Reshaping a minibinder against a nuclear transport factor 2 family protein

The starting design is a 91-residue minibinder that rests two helices on the strands and nearby loops of its target, a nuclear transport factor 2 family protein from Flavobacteriaceae. Every structure and outcome here comes from prediction, and no binding was measured.

The target sequence: MENRAKKAANDLIDALIAGNVEKIENLLCDDCKIHLPFATEYGIHLESKLEALEYLKTNFGQPTCEEIIDRKSVASDETHAVVNFKGKLNKIKYEDKVYEYCVFCEVDQGKIKELYAII

The starting binder: NKKKLKRIRKWRRIVLTLLKIVSLFISEFGDDEEFKKMFANFRQKAFRILRNPEKVKKKDIDELIDLAEDIIDAFSGDPSLKKLVKKLKKD

Predicted starting complex, target first:
Amino acid sequence: MENRAKKAANDLIDALIAGNVEKIENLLCDDCKIHLPFATEYGIHLESKLEALEYLKTNFGQPTCEEIIDRKSVASDETHAVVNFKGKLNKIKYEDKVYEYCVFCEVDQGKIKELYAII
Amino acid sequence: NKKKLKRIRKWRRIVLTLLKIVSLFISEFGDDEEFKKMFANFRQKAFRILRNPEKVKKKDIDELIDLAEDIIDAFSGDPSLKKLVKKLKKD
Repeated sequence: MENRAKKAANDLIDALIAGNVEKIENLLCDDCKIHLPFATEYGIHLESKLEALEYLKTNFGQPTCEEIIDRKSVASDETHAVVNFKGKLNKIKYEDKVYEYCVFCEVDQGKIKELYAII
Repeated sequence: NKKKLKRIRKWRRIVLTLLKIVSLFISEFGDDEEFKKMFANFRQKAFRILRNPEKVKKKDIDELIDLAEDIIDAFSGDPSLKKLVKKLKKD
């Protein structure tokens, strides 16, 4: 039986790879928070579903990754999971490099309540 | 206070770096029951620190580093990774 936090986290990664904005929206809590702490000096911090959707539509509104390898996920409990993988999840790159992604999720009843993407 | 904000930023970067390092073990050990228990404990403490940065003391950072070292000791034979994590205590 699949852990709900692992399922929600993996479903979100699948939706991001596919550029499926409708599915992304359905996977986010209304009060979700999304953090990319190493994206800038102070990090990118999206403090609502509206902010998160606008960022994700801009950056993941179309298929963004052709290769995902070594994907693995762990649930810490019923509400916390992490998904690790190698690939390119960004829409635009100057270099043809595979990056390693660590995506930490807190899940509330099948939807993402808080997420940290550590690259 | 500018000095306090600098310290909070430094500790936040340490915690996030430790989260990254420990999560690299997931690809090989993610199904191991002992790893899952140790990782859950490590993650809980790490996120408690991230959510309450103004209440964090150096002891909390040192204890998180100790938890990361424990995972490295249990699941890695690479002494250079342990040395890297141990250097974080000297900050």

The binder's first helix runs from the target's Tyr42 and Phe38, across Ile118 and Phe104, to Val74 and Lys72. Its second helix lies alongside, covering the target's Val82, Phe104 and Tyr116 and forming salt bridges with Glu106 and Glu114. Each variant changes only the binder, and is built from and compared with the best design so far.

The first variant puts glutamine in place of Ser27, glycine in place of Ala40 and methionine in place of Phe47. Ser27 grazes the target's Lys72, Ala40 rests on Ser76, and Phe47 lies against Phe104 and Tyr116. In silico, it roughly matches the start, which stays. Gln27 hydrogen-bonds to the target's Asp70 and Asn84, but the binder's Lys20 and Ser23 lose earlier bonds, so gains and losses may cancel.

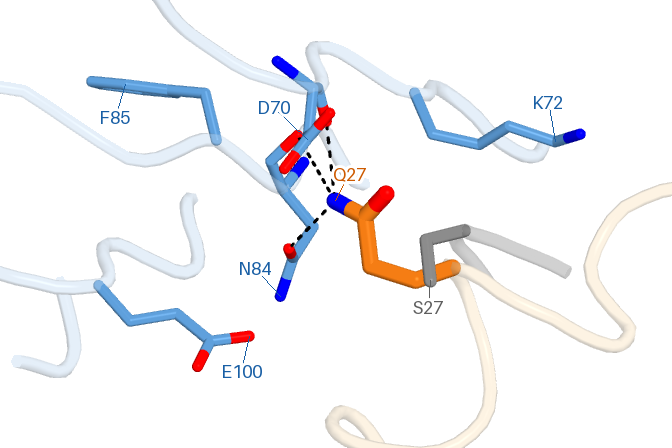
Glutamine in place of Ser27 near the target's Asp70, Lys72 and Asn84, with the old side chain gray, the new one orange and target residues blue. Throughout, dashed lines are the polar contacts of just the one model drawn; the text follows the consensus of the predictions, so the two can differ.

Next comes methionine in place of Phe47 alone, removing the ring that meets the target's Phe104 and Tyr116. It underperforms in silico, with no reliable binding pose. A flexible chain may suit this aromatic patch less well, a cost perhaps masked in the previous variant.

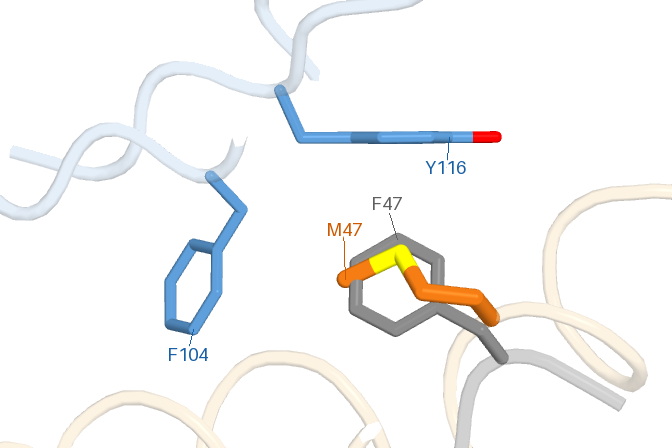
Methionine in place of Phe47, with the target's Phe104 and Tyr116.

The first helix then takes leucine in place of Arg13, alanine in place of Lys20 and phenylalanine in place of Leu24. Arg13 brushes the target's Phe38, Lys20 touches Cys102 and Ile118 and bonds to the Glu100 backbone, and Leu24 leans on Glu100. The variant underperforms badly in silico and cannot be placed with confidence. Losing lysine's reach is one possible cause.

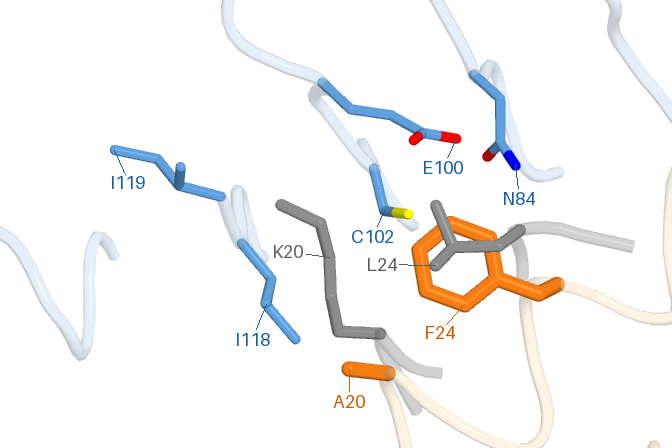
Alanine in place of Lys20 and phenylalanine in place of Leu24, near the target's Glu100, Cys102 and Ile118.

Methionine in place of Leu19 alters a first-helix residue seated on the target's Phe104 and Ile118. This outperforms the start in silico and becomes the best design so far. Met19 keeps both partners, and the binder's Ile26 gains the target's Ser73. The longer, unbranched chain may fit this hydrophobic surface more comfortably, though the contacts say little about why.

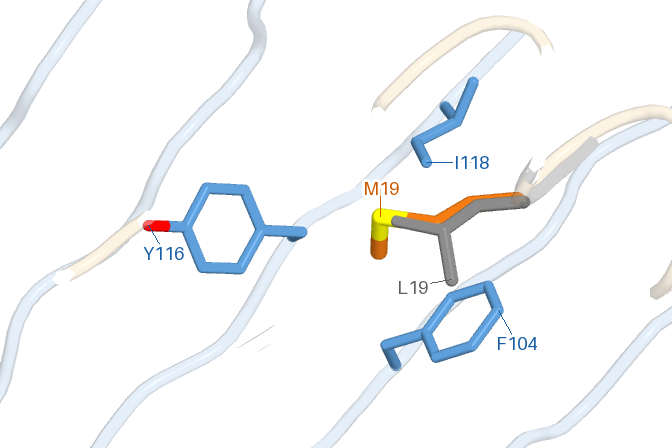
Methionine in place of Leu19, with the target's Phe104, Tyr116 and Ile118.

With Met19 carried forward, glutamine goes in place of Phe47, which now touches the target's His80, Phe104 and Tyr116. The result underperforms in silico. Gln47 only skims His80, suggesting again that this patch favors a ring.

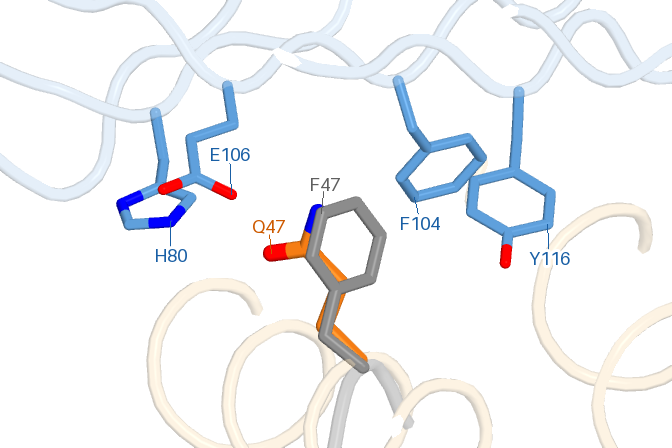
Glutamine in place of Phe47, with the target's His80, Phe104 and Tyr116.

Valine in place of Arg12 changes a residue that hardly reaches the target's Tyr42. In silico it underperforms by a wide margin, and no dependable pose emerges. That faint contact does not explain the loss, though valine's poor fit in helices might contribute.

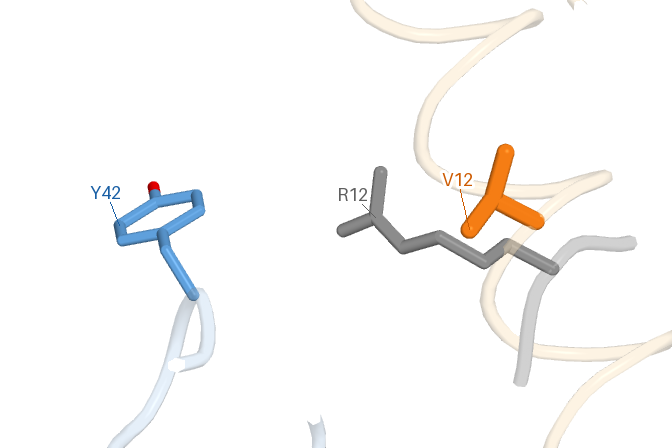
Valine in place of Arg12, with the target's Tyr42.

Another variant has isoleucine in place of Leu16, leucine in place of Ser23 and glutamate in place of Asp31. Leu16 touches the target's Pro37, Phe38 and Ile118, Ser23 hydrogen-bonds to Asn84, and Asp31 now has no stable partner. Together they underperform in silico. The binder shifts, Ile16 loses Pro37, and Leu23 trades the hydrogen bonds for contact with Val82 and Cys102. The extra bulk may displace the helix.

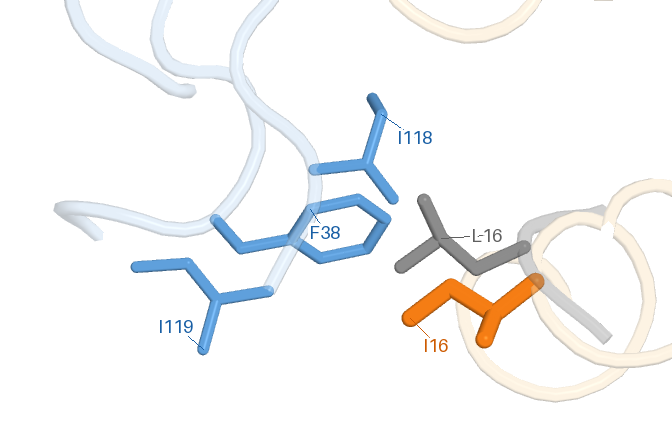
Isoleucine in place of Leu16 near the target's Phe38 and Ile118, with the old binder overlaid on the new pose.

Serine in place of Arg9, tyrosine in place of Arg13 and arginine in place of Met19 alter residues resting, respectively, on the target's Tyr42, on Phe38, and on Phe104 and Ile118. The set heavily underperforms in silico, leaving the pose uncertain. A charge at hydrophobic position 19 is a likely culprit, though it is not tested alone.

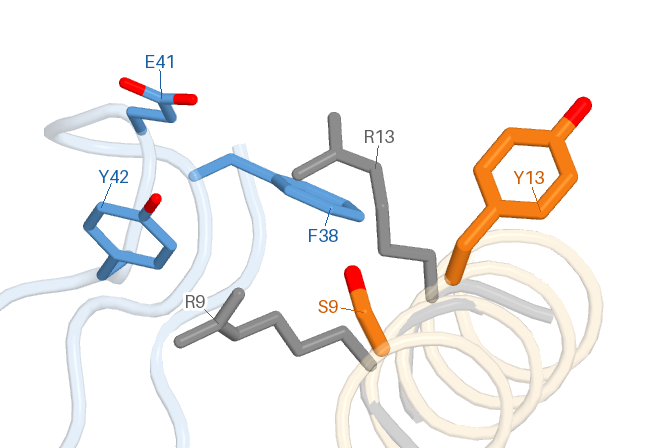
Tyrosine in place of Arg13 and serine in place of Arg9, overlaid on the earlier pose near the target's Phe38, Glu41 and Tyr42.

Then come lysine in place of Ser23, leucine in place of Arg43 and tyrosine in place of Arg51. Ser23 bonds to the target's Asn84, Arg43 to Ser76 and Asp77, and Arg51 to Glu106 and Glu114. This variant underperforms severely in silico, without a trustworthy pose. Crowding at position 23 or losing so many polar links together could be responsible.

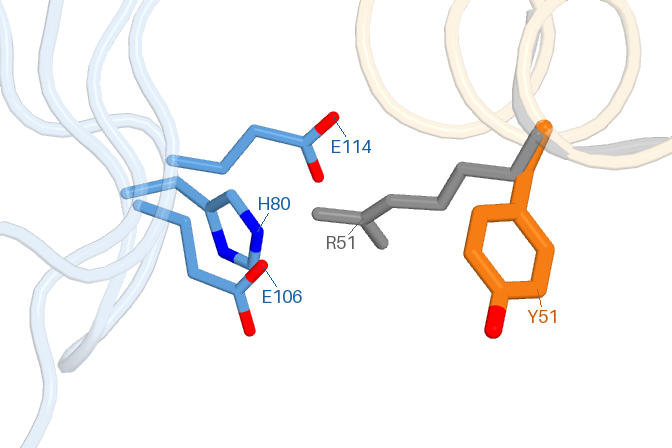
Tyrosine in place of Arg51, overlaid on the earlier pose near the target's His80, Glu106 and Glu114.

Methionine in place of Ala40 enlarges a second-helix residue sitting on the target's Ser76. In silico, it underperforms. Met40 finds no new partner and the binder's Ser23 loses a bond to the target's Asn84, so the added bulk seems to buy nothing.

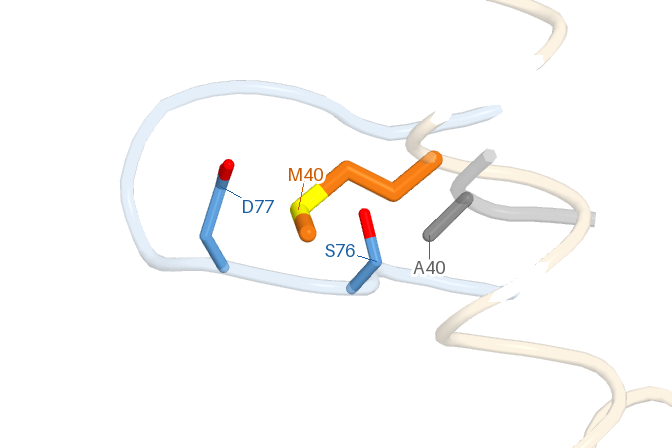
Methionine in place of Ala40, with the target's Ser76 and Asp77.

The second helix next receives isoleucine in place of Lys36, asparagine in place of Ala40 and tyrosine in place of Leu50. The old residues touch the target's Val74, Ser76 and Tyr116, respectively. The combination underperforms sharply in silico. Asn40 adds hydrogen bonds to Ser76 and Tyr50 still meets Tyr116, while Ile36 only grazes Val74 and Ala75. These contacts leave the size of the drop unexplained.

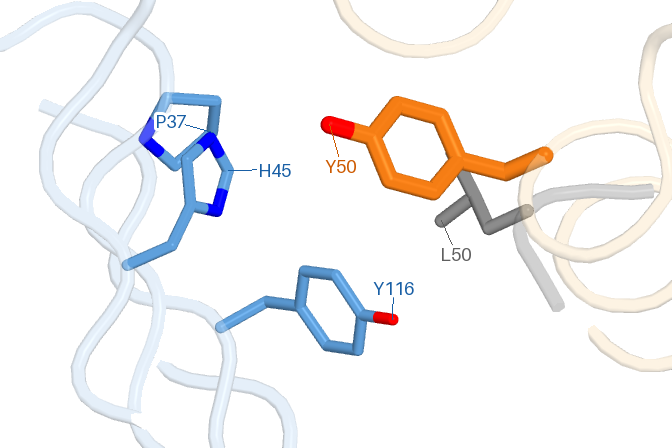
Tyrosine in place of Leu50, with the target's Pro37, His45 and Tyr116.

Aspartate in place of Thr17 arrives with histidine in place of Arg43 and phenylalanine in place of Arg51. Thr17 has no lasting contact, while Arg43 pairs with the target's Asp77 and Arg51 with Glu106 and Glu114. The variant performs about level in silico and is not kept. His43 spreads onto the target's Ala81 and Val82, and Phe51 rests on Glu114, so packing may make up for the lost salt bridges.

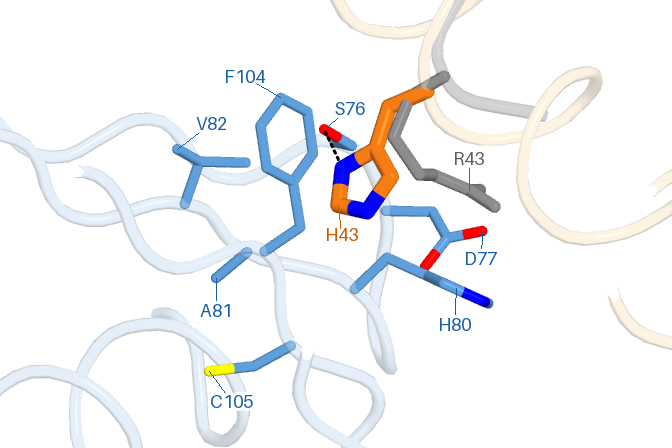
Histidine in place of Arg43, with the target's Ser76, His80, Ala81, Val82 and Phe104.

Glutamine in place of Ser27 now joins aspartate in place of Gly30 and isoleucine in place of Lys36. Ser27 touches the target's Lys72, loop residue Gly30 skims Val74, and Lys36 rests on Val74. The trio outperforms the best design so far in silico, and all three changes carry forward. Gln27 reaches the target's Asp70 backbone and Asn84 with hydrogen bonds, Asp30 lies against Lys72, and Ile36 meets Ser76. Longer polar reach and an acid beside a lysine plausibly help, but no change can claim the credit alone.

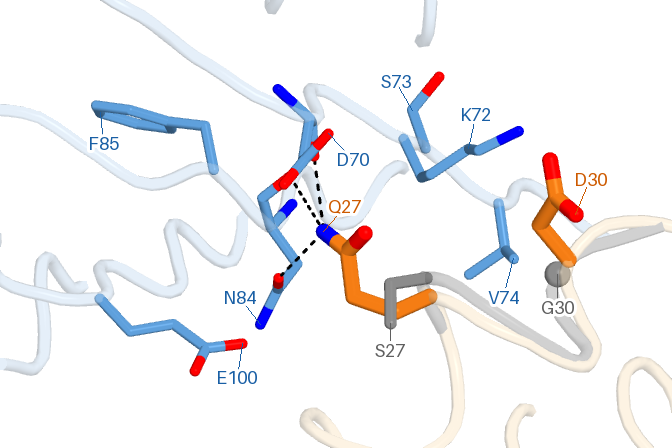
Glutamine in place of Ser27 and aspartate in place of Gly30, near the target's Asp70, Lys72 and Asn84.

The following variant carries glutamine in place of Arg13, phenylalanine in place of Leu16 and methionine in place of Arg43. Arg13 brushes the target's Phe38 and Glu41, Leu16 covers Pro37 and Phe38, and Arg43 lies on His80 and Phe104. It underperforms in silico. Phe16 and Met43 both gain contacts, but the binder's Leu24 and Ile26 lose the target's Glu100 and Lys72, perhaps because the bulkier ring nudges their helix.

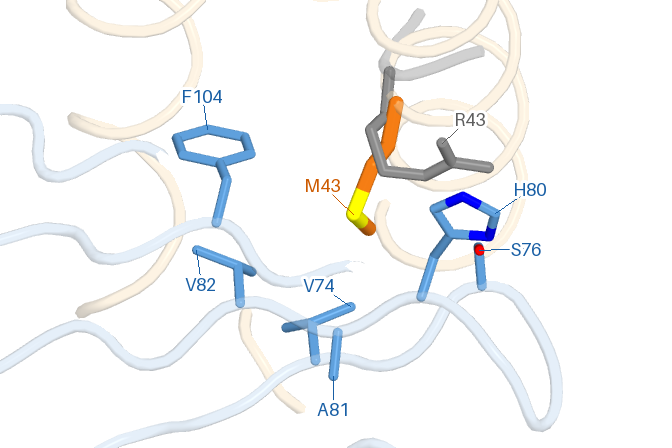
Methionine in place of Arg43, with the target's Ser76, His80, Ala81 and Phe104.

Lysine in place of Arg12, methionine in place of Arg13 and glutamine in place of Arg43 come together. Arg12 now hydrogen-bonds to the target's His45, Arg13 skims Phe38 and Glu41, and Arg43 touches His80 and Phe104. In silico, this set underperforms. Gln43 bonds to the target's backbone at Ala81 and Cys105, but Lys12 holds no steady contact and Gln27 loses part of its hold on Asn84, which may outweigh that gain.

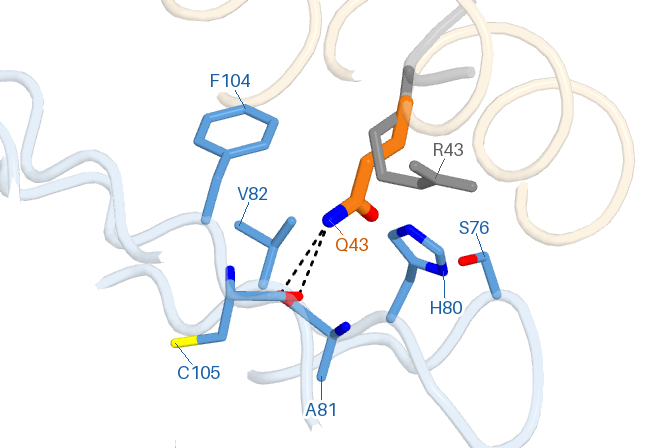
Glutamine in place of Arg43, with the target's His80, Ala81, Phe104 and Cys105.

Next are glutamine in place of Leu16, asparagine in place of Ile26 and isoleucine in place of Ala40. Leu16 covers the target's Pro37 and Phe38, Ile26 spans Lys72 to Val74 along with Val82 and Asn84, and Ala40 grazes Ser76. The variant greatly underperforms in silico. The pose moves, Gln16 loses Pro37, and Asn26 keeps only Val74. Making both hydrophobic anchors polar probably loosens the first helix.

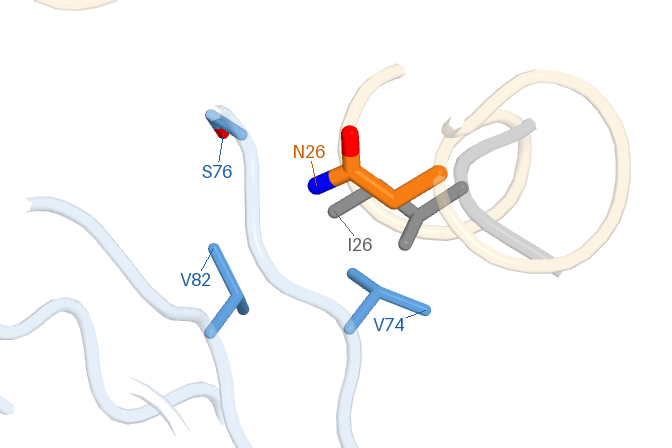
Asparagine in place of Ile26 near the target's Val74, Ser76 and Val82, with the old binder overlaid on the new pose.

Arginine in place of Lys20 is combined with glutamate in place of Ile26 and threonine in place of Ile36. Lys20 contacts the target's Glu100, Ile118 and Ile119, Ile26 sits over Val74 and Val82, and Ile36 touches Ser76. In silico the design underperforms drastically, with no credible pose. A charge against the two valines is the likeliest problem, in line with the asparagine variant.

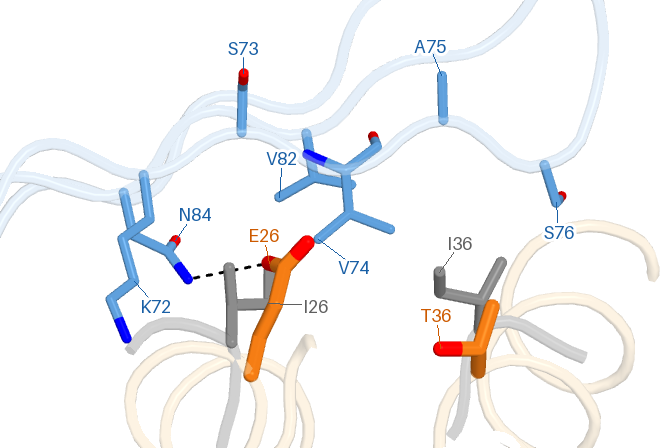
Glutamate in place of Ile26 and threonine in place of Ile36, near the target's Lys72, Val74, Ser76 and Val82.

Another set brings isoleucine in place of Lys20, valine in place of Leu24 and leucine in place of Asp30. Lys20 bonds to the target's Glu100 backbone, Leu24 leans on Glu100, and Asp30 meets Lys72. It underperforms by a long way in silico, and its placement is unresolved. Hydrophobic side chains cannot supply lysine's hydrogen bond or complement these charged partners, which may be why.

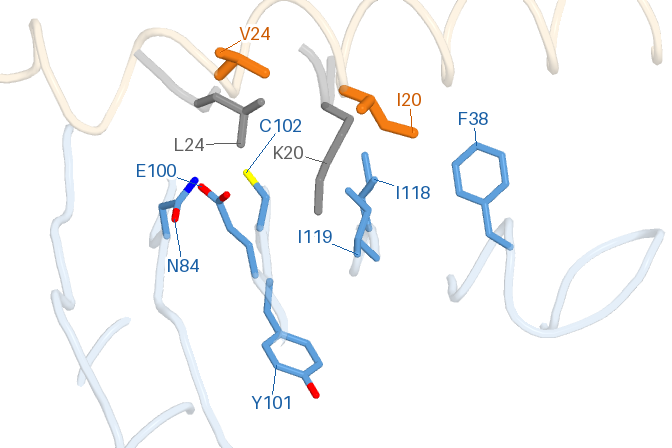
Isoleucine in place of Lys20 and valine in place of Leu24, near the target's Glu100, Cys102 and Ile118.

Arginine in place of Leu24 comes with methionine in place of Phe39 and glutamine in place of Arg43. Leu24 touches the target's Glu100, Phe39 covers Val74, Val82 and Phe104, and Arg43 lies on His80 and Phe104. This outperforms the best design so far in silico and replaces it. Arg24 forms a salt bridge with Glu100, Met39 keeps Val82 and Phe104, and Gln43 again bonds to the Ala81 and Cys105 backbone. The charge pairing is an appealing explanation, though it is not isolated.

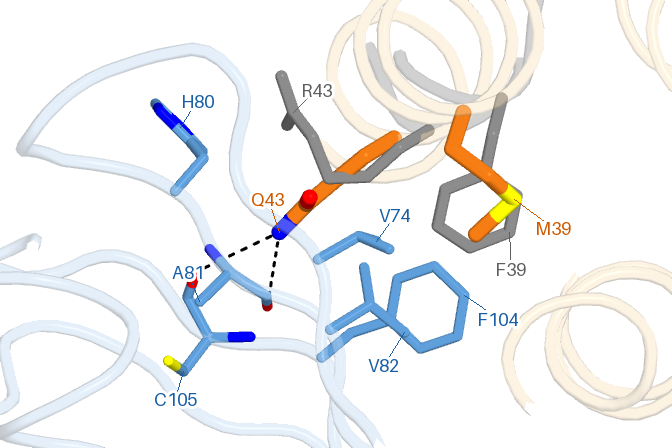
Glutamine in place of Arg43 and methionine in place of Phe39, near the target's Ala81, Val82, Phe104 and Cys105.

That design is the overall best, carrying Met19, Arg24, Gln27, Asp30, Ile36, Met39 and Gln43. It far outperforms the start in silico, and its interface is predicted with confidence.

Its sequence: NKKKLKRIRKWRRIVLTLMKIVSRFIQEFDDDEEFIKMMANFQQKAFRILRNPEKVKKKDIDELIDLAEDIIDAFSGDPSLKKLVKKLKKD

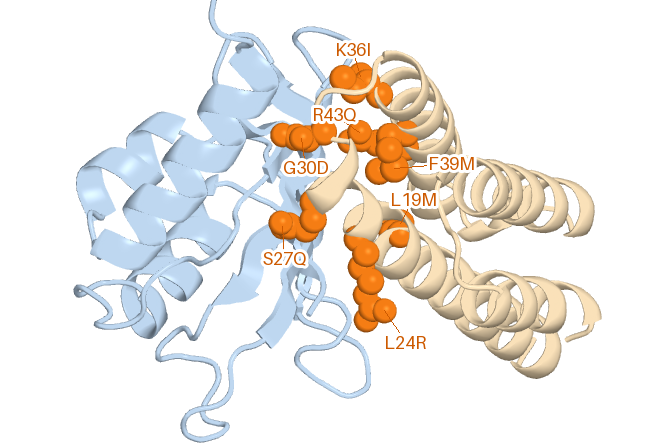
The final complex, with the target pale blue, the binder pale orange and side chains that differ from the start as orange spheres.

For this target, the predictions favor a hydrophobic center. Binder Leu16 covers the target's Pro37 and Phe38, Met19 covers Phe104, Tyr116 and Ile118, and Ile26 and Met39 share Val82. Binder position 47 does best with phenylalanine against the target's aromatic rings.

Around that center, the favored side chains are polar and matched to their partners: Arg12 for the target's His45, Lys20 and Arg24 for Glu100, a small Ser23 and a longer Gln27 for Asn84, Asp30 beside Lys72, and Gln43 for the backbone at Ala81 and Cys105. Arg51 pairs with the target's Glu106 and Glu114, though one variant holds level without it.

The predictions discourage polar or charged residues at binder positions 16, 19 and 26, extra bulk at 23 and 40, and replacing Arg12, Lys20 or Phe47. Only the preferences at 12, 40 and 47, and for methionine over leucine at 19, rest on single changes; the rest are inferred from combinations.